A tyrosine on a helix, flanked by a leucine and a methionine, marked the binding site on the target, a restriction endonuclease domain-containing protein from Bacillota. Nearby lay a strand with backbone groups available for pairing, and a loop bearing charged and hydrophobic side chains.

Target sequence: MAEEKATVGGKYLEYKGKPLVREGDTICYGDMTDKYVLILEIMSYKEVDGVSVPDDIFIQIINPKNSGDIKNQGSKKGLYDAMGIGLVWLERALM

Starting sequence of the 88-residue minibinder: GINKIMIEKLEALLEKKGYPNFVVEVDQSNPDKVDVFVWNKDGKISPGLILYLPKKDIKDLSDEEVVEFIFKEITSNPDVQRVKKAFN

The two are predicted to dock like this:
Amino acid sequence: MAEEKATVGGKYLEYKGKPLVREGDTICYGDMTDKYVLILEIMSYKEVDGVSVPDDIFIQIINPKNSGDIKNQGSKKGLYDAMGIGLVWLERALM
Amino acid sequence: GINKIMIEKLEALLEKKGYPNFVVEVDQSNPDKVDVFVWNKDGKISPGLILYLPKKDIKDLSDEEVVEFIFKEITSNPDVQRVKKAFN
Repeated sequence: MAEEKATVGGKYLEYKGKPLVREGDTICYGDMTDKYVLILEIMSYKEVDGVSVPDDIFIQIINPKNSGDIKNQGSKKGLYDAMGIGLVWLERALM
Repeated sequence: GINKIMIEKLEALLEKKGYPNFVVEVDQSNPDKVDVFVWNKDGKISPGLILYLPKKDIKDLSDEEVVEFIFKEITSNPDVQRVKKAFN
């Protein structure tokens, strides 16, 4: 309930404003002081209208201080679908 | 929908308004919303933010109005200042 009051931006449901960073094919979302963070690994790209876009995405919910501590993992096509599922898993992991 | 020319105009507007090196990527495959990813590629590590925009809020706008709408949503986002900072 308290988490739902923070609709950042006012109009839209958004991720909860934790840091989002990217280095090459690795995307990390989460606060490093939390028990878990979301990692997306871009495993392949595909061409859409002449533009290379992420395709196969490996998704992990991991402890940032112990990468062997994996709460959840899986695969998805497309960065946006991967992020959507990853956010659900992260939310559950931090409950 | 949002085409490449609109994205280029949005990126140019961002640069003009004090957000250089912002790269915008969109996914419009969902029938109800546009996912907008914004990355600051000033360094090797790119901080970013995501907007989820209902298509109903932009469907009746001209291309120029859509660019302005997304610009305002990016720059009014509470995370934009974190994304703007260089990351070393």

All structures and binding effects described here were computed, and however plausible, none was measured.

In the starting model, the binder's third strand paired with the target through backbone hydrogen bonds, from S46 to target R22 and from G48 to target L20. Binder W39 rested on target L20, V21, R22 and I27, while binder D27 and D35 lay against the helix tyrosine, Y80. Each variant was made from the template, meaning the best design up to that point, which was initially the starting sequence.

In the D27F variant, the binder's hold on the target was predicted to be far weaker. D27, on the binder's first strand, had lain against target Y80, and with phenylalanine there the complex could not be modelled with confidence. Two aromatic rings can pack well together, but this position may have lacked the room. The mutation was dropped.

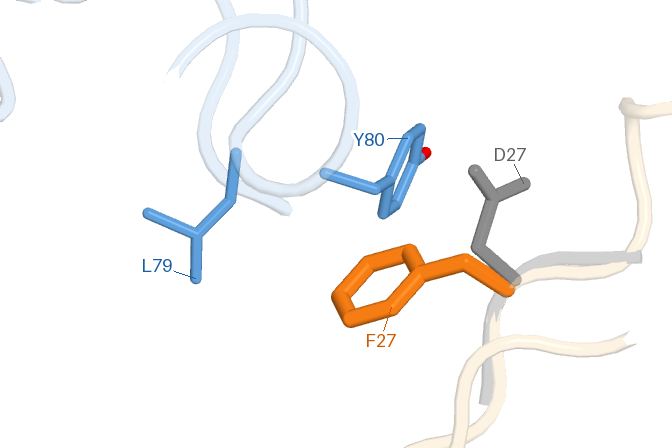
D27F overlaid on the template's pose near target L79 and Y80, with the old side chain in gray, the new one in orange and target residues in blue. The close-ups each come from a single predicted structure, whose polar contacts are dashed; the text goes by what most predictions agree on, which may be fewer bonds.

Once Y52V and E73W were in the sequence, computed affinity was much lower. Y52 on the binder's third strand had contacted target L13 and E14, and E73 on its second helix had formed a salt bridge with target K11. No reliable pose emerged, and the loss of the ring could not be separated from the loss of the charge. Neither mutation was kept.

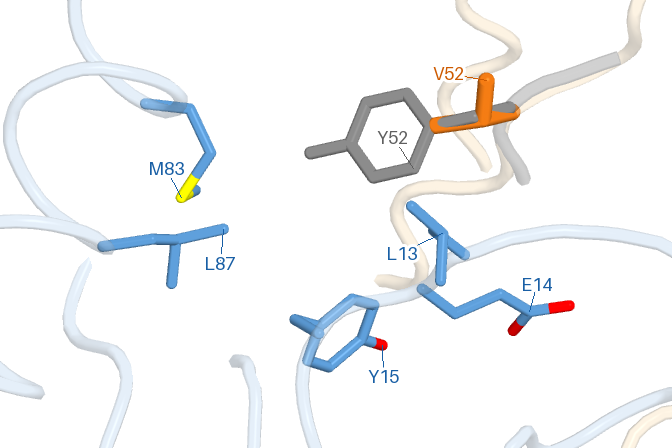
Y52V placed on the template's pose, with target L13, E14, Y15, M83 and L87.

The K44G variant, modelled with the target, was seemingly a far weaker binder and was set aside. K44, in a binder loop, had only grazed target R22 and E23, so its contacts did not explain the result, and the variant's placement was uncertain. Glycine may have loosened the loop leading into the pairing strand.

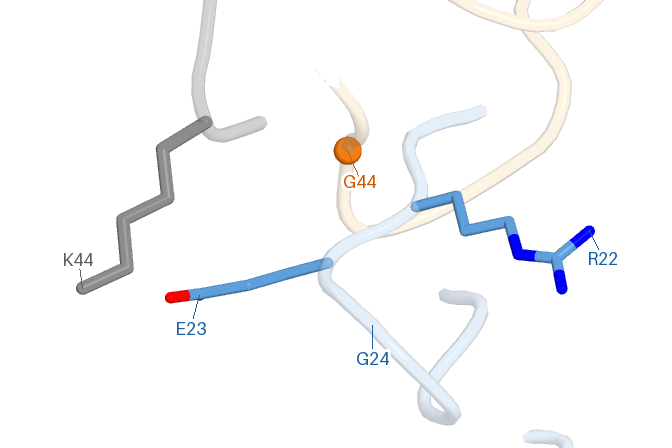
K44G superimposed on the template's pose beside target R22, E23 and G24.

Predicted affinity following E25F turned out far lower, leaving the template unchanged. E25 on the binder's first strand had made marginal contact with target R22, and the variant gave no trustworthy pose. An acid can attract an arginine even without close contact, and phenylalanine would have forfeited that attraction.

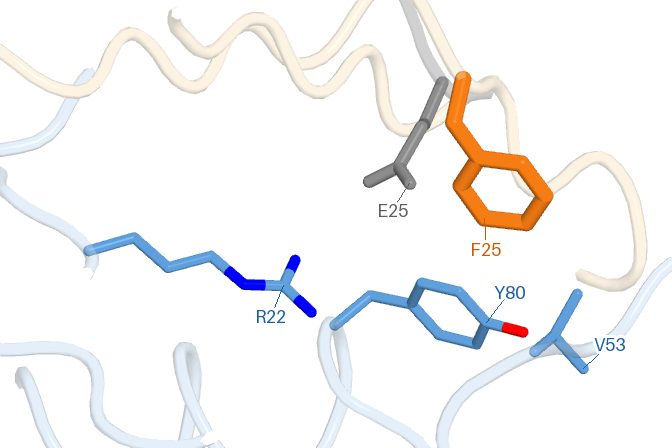
E25F laid onto the template's pose, with target R22, V53 and Y80.

In the L49P variant, the binder's predicted hold was weaker and its position poorly defined. Binder L49 had scarcely reached target L20, but it directly followed G48 in the pairing strand. Proline lacks an amide hydrogen and restricts the backbone, so it probably distorted that strand. Leucine stayed.

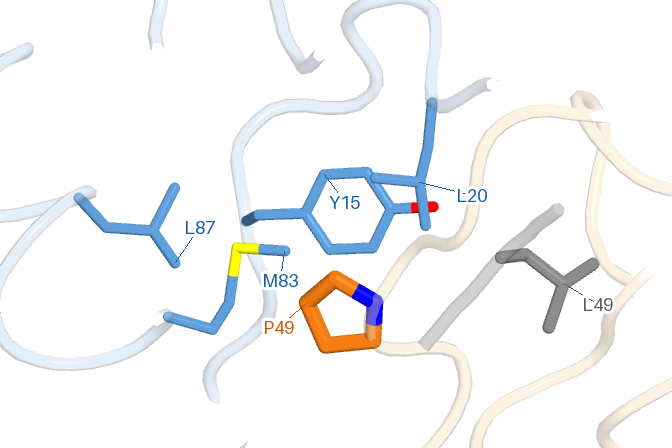
L49P overlaid on the template's pose near target Y15, L20, M83 and L87.

With D35Q in the sequence, affinity was expected to be much higher. On the binder's second strand, aspartate had simply rested against target Y80. Glutamine kept that contact and added a hydrogen bond to the Y80 backbone, while binder F37 gained contact with target L20. Glutamine is longer and, unlike a charged aspartate, can donate a hydrogen bond, which plausibly suited it to this spot. This variant became the template.

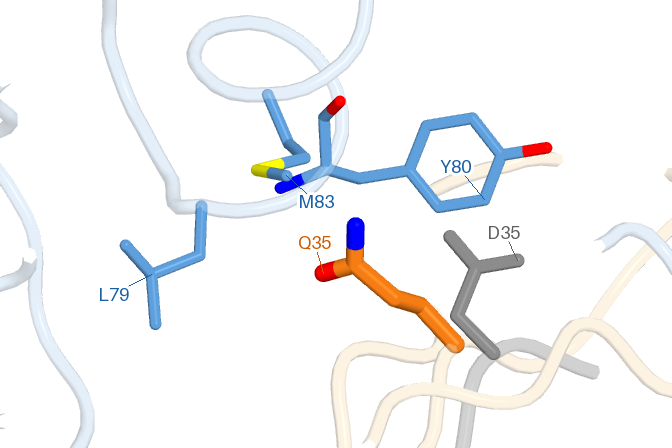
D35Q beside target L79, Y80 and M83.

Modelled in complex, the E73Y variant seemed to bind about as well as the template. The binder's second helix traded its salt bridge with target K11 for packing against target Y12. The pose moved, binder P54 also reached Y12, and binder I7 replaced K4 against target V51. Gains and losses apparently balanced, and the mutation was not retained.

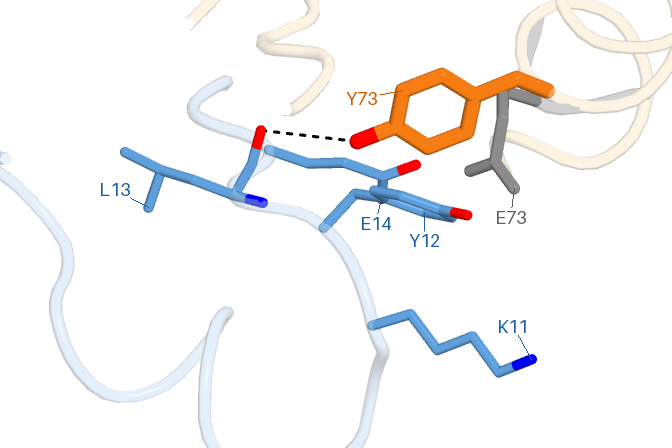
E73Y with target K11, Y12, L13 and E14.

Affinity following S29I and K33Y was computed to be far lower. Binder loop residue 29 went from brushing target Y80 to brushing target K46, while tyrosine at 33, on the second strand, lay against Y80 as lysine had. The binder shifted, but these contacts neither explained so large a drop nor singled out one mutation. Both were discarded.

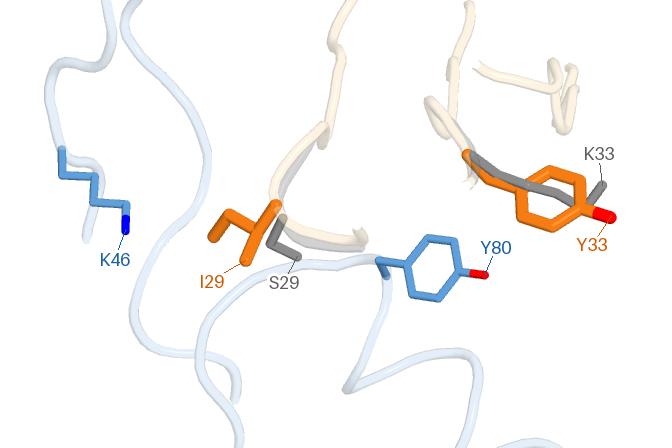
S29I and K33Y near target K46 and Y80, with the template laid onto the new pose.

In the variant combining Q35D and Y52L, the modelled hold was far weaker. Binder positions 35 and 27 both lost their hydrogen bonds to the backbone of target Y80. At binder position 52, leucine stayed against Y80 but left target L13 for G10 and a backbone hydrogen bond with K11. New contacts, including a salt bridge from binder K33 to target D81, did not compensate. Undoing D35Q could have accounted for the drop alone, so the effect of Y52L remained unclear. The template stood.

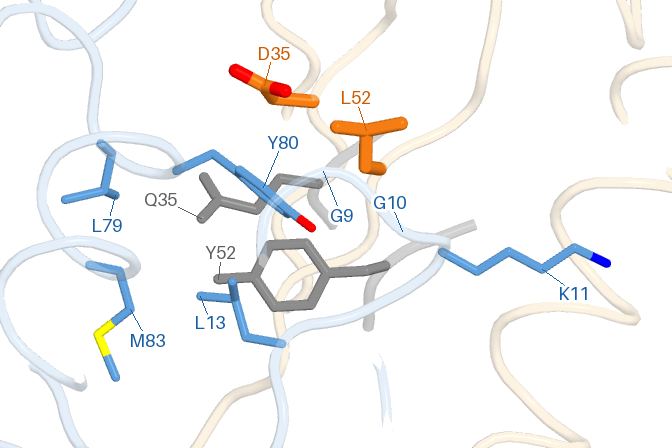
Q35D and Y52L among target G10, K11, L13, L79, Y80 and M83.

Once K33E and P54K were in place, predicted affinity was higher. Binder E33 formed a hydrogen bond with target Y80, where lysine had only packed. On the binder's third strand, P54 had skimmed target G9 and G10, whereas K54 made no lasting contact. The pose adjusted, bringing binder I7 onto target V51 and binder N40 onto target L13. The hydrogen bond offered a likely explanation, but neither mutation was tested alone. Both joined D35Q in the template.

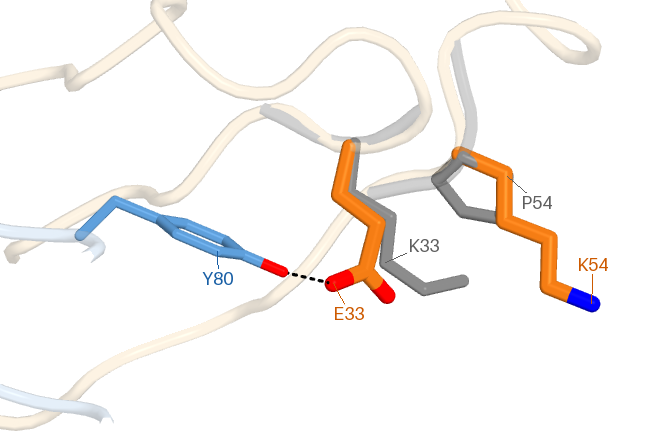
K33E and P54K with target Y80, the previous template laid onto the new pose.

The D42I variant, modelled on the target, was seemingly a stronger binder. This binder loop position gave up a salt bridge with target K11 and settled against target Y12. Binder F37 also reached target M83, and binder K44 formed a salt bridge with target E23. Exposed ion pairs compete with water, so covering an aromatic ring with isoleucine may have been worth more than the pair it replaced. The mutation was carried forward.

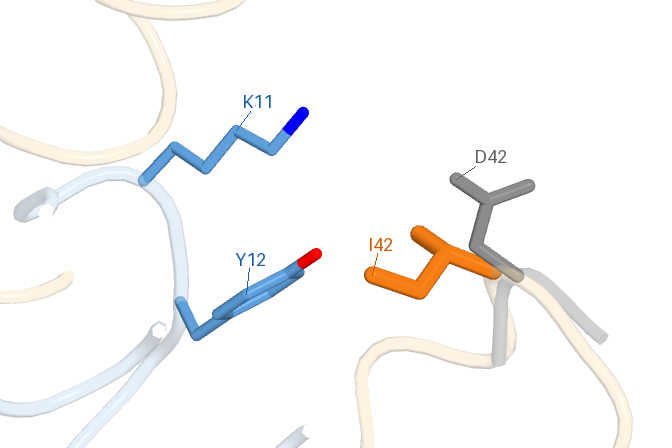
D42I next to target K11 and Y12.

Computed affinity following S46A turned out essentially unchanged. This residue of the binder's third strand bonded to target R22 through its backbone, and alanine did the same, suggesting that the hydroxyl mattered little. Binder K44 lost its contacts with target E23 at no evident cost. The template kept serine.

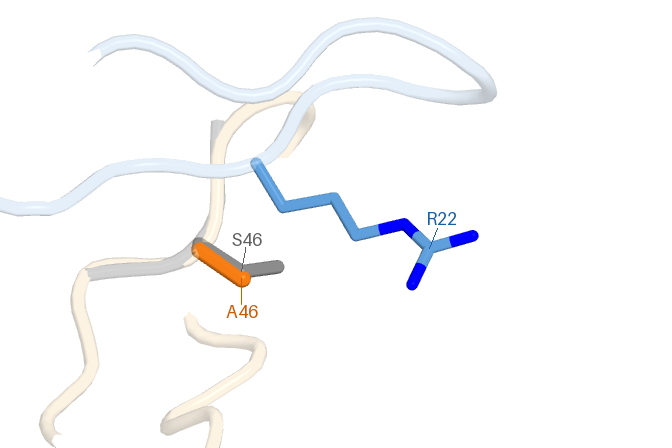
S46A alongside target R22.

In the I50Y variant, the binder's grip was predicted to be weaker. I50 on the third strand had nestled among target Y15, L20 and M83. Tyrosine kept the latter two, reached target Y29 and L87, and hydrogen-bonded to target E3. However, the binder moved, pulling its F22 off target L13 and its I42 and P47 off target Y12. The larger side chain seemed to gain local contacts at the expense of the wider fit, and it was not adopted.

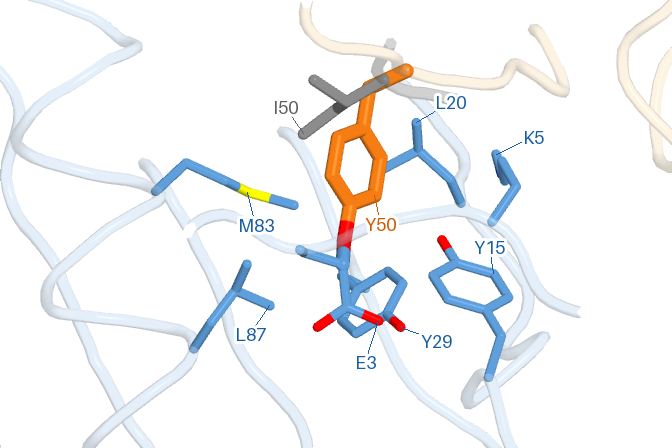
I50Y amid target E3, Y15, L20, Y29, M83 and L87, with the template laid onto the new pose.

Once K4G was in the sequence, expected affinity was about the same. K4 on the binder's first helix had leaned on target G50, while glycine made only faint contact with target D49 and V51. This peripheral side chain apparently contributed little, and the template was left alone.

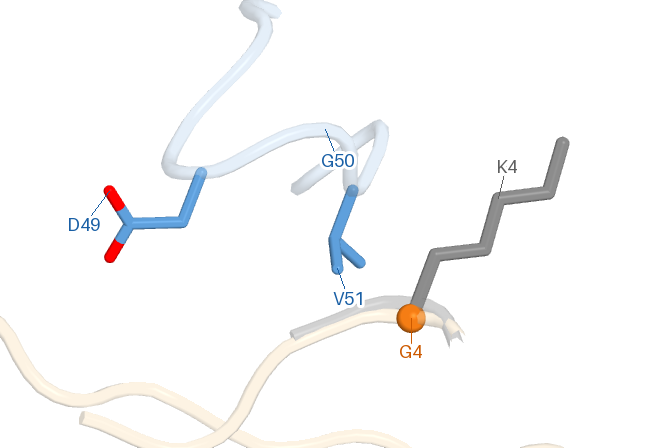
K4G near target D49, G50 and V51.

The variant carrying I2F and G48W appeared, in modelling, to be a far weaker binder. Binder I2, near the chain's start, had hardly met target D49 and V51, whereas binder G48 had paired with the backbone of target L20. No dependable pose was found. Tryptophan may have crowded the paired strands, although a role for I2F could not be excluded. Neither was taken forward.

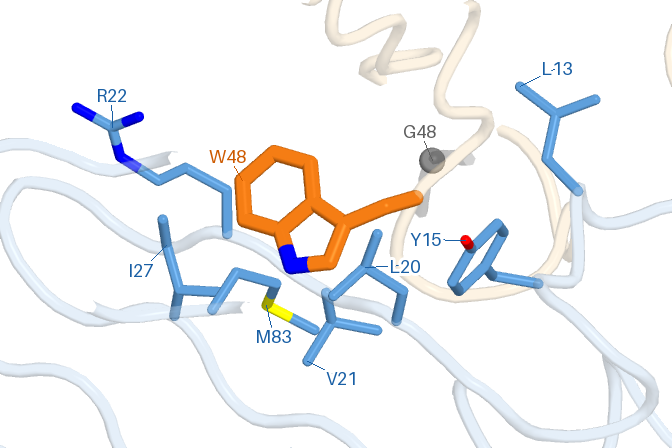
G48W set on the template's pose among target L13, Y15, L20, V21, R22, I27 and M83.

Modelled affinity following V80L came out lower. V80 on the binder's third helix had lightly touched target L13, and leucine made no consistent target contact. The pose changed, separating binder F22, F37 and I42 from target L13, M83 and Y12, respectively. The effect was perhaps indirect, through altered packing inside the binder. Valine was retained.

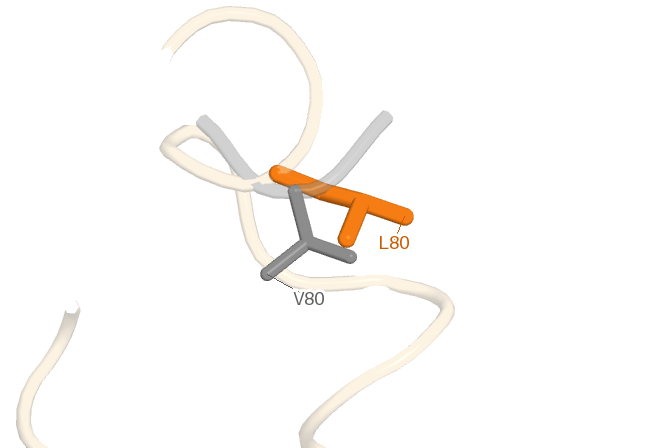
V80L with the template laid onto the new pose and no target residue close enough to draw.

In the A86Y variant, the predicted hold on the target was little changed. Alanine on the binder's third helix had contacted target K11, and tyrosine extended the contact to target G10. Extra surface against this part of the loop seemed to offer no net benefit, so alanine stayed.

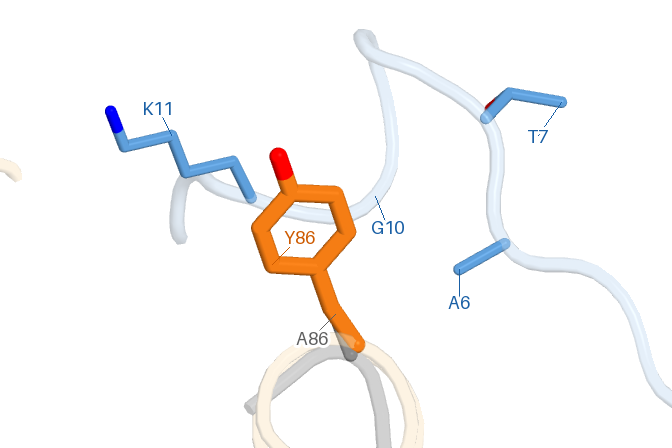
A86Y with target A6, T7, G10 and K11.

With E25D and I45N in the sequence, computed affinity was much lower. The shorter acid at binder position 25 preserved the template's salt bridge with target R22 but no longer reached target L79. Asparagine at binder loop position 45 held on to target V21 but lost E23. The pose shifted, shedding the same three contacts as with V80L. Reduced packing at either position might have been responsible, and both mutations were dropped.

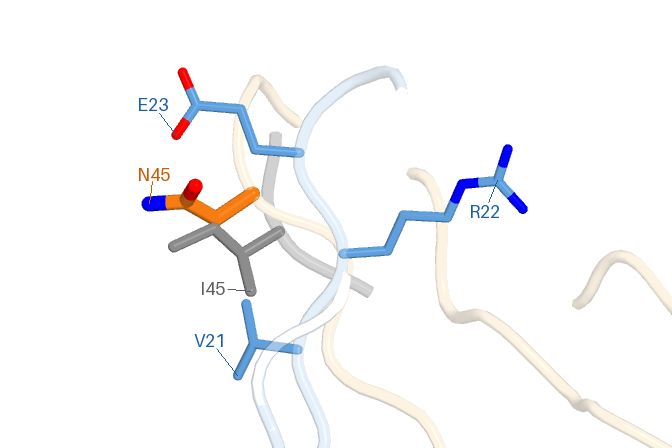
I45N beside target V21, R22 and E23.

The N30S variant, modelled in complex with the target, was seemingly no different as a binder. Asparagine and serine both lay against target Y80 from this binder loop, suggesting that either small polar side chain sufficed. The template remained as it was.

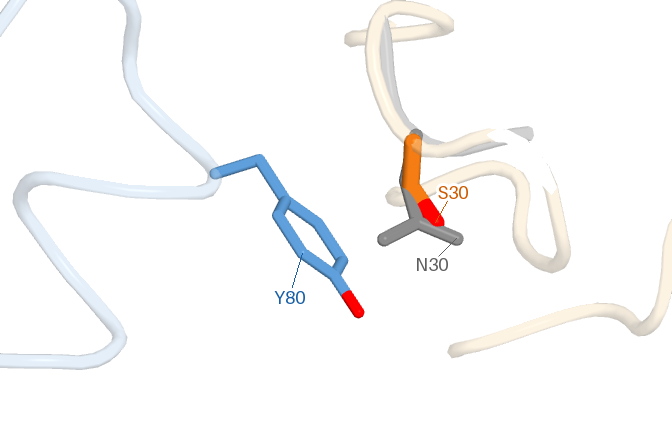
N30S next to target Y80.

The best design overall carried K33E, D35Q, D42I and P54K, and was predicted to bind far better than the starting sequence.

Final sequence: GINKIMIEKLEALLEKKGYPNFVVEVDQSNPDEVQVFVWNKIGKISPGLILYLKKKDIKDLSDEEVVEFIFKEITSNPDVQRVKKAFN

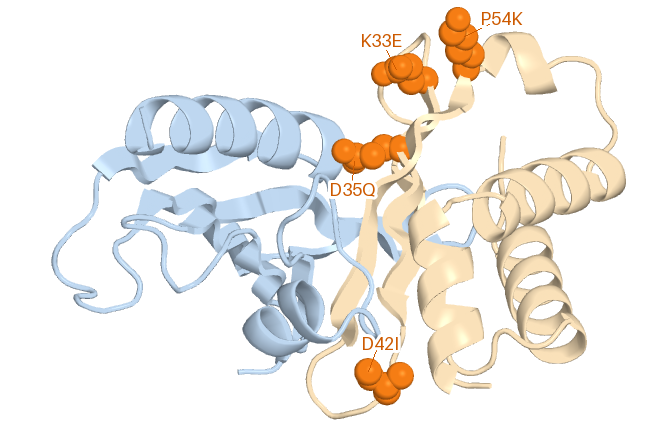
The whole final complex, with the target in pale blue, the binder in pale orange and side chains that differ from the start as orange spheres.

Taken together, the predictions favored a binder that surrounded target Y80 with polar side chains able to form hydrogen bonds: D27, E33 and, on the clearest evidence, Q35. They also favored an undisturbed third strand, paired through binder positions 46 and 48 with target R22 and L20. Serine or alanine served at 46, and every confidently described pairing at 48 used glycine. Beside that strand, binder F37, W39, I45 and I50 covered the hydrophobic surface formed by target L20, V21, I27, L79 and M83, although the two aromatic residues were never varied. Glutamate at binder position 25 offered both a charge for target R22 and the reach to contact L79, and at position 42 isoleucine against target Y12 was preferred to an acid paired with K11.

The models tolerated the single mutations tried at binder positions 4, 30, 73 and 86. They disfavored aromatic rings at 25, 27 and 50, proline in the pairing strand, glycine at 44 and leucine at 80. Several variants with weaker predicted binding had slid away from target Y12 and L13, so the favored binder kept its hydrophobic packing on that loop while holding both the strand pairing and the hydrogen bonds around Y80.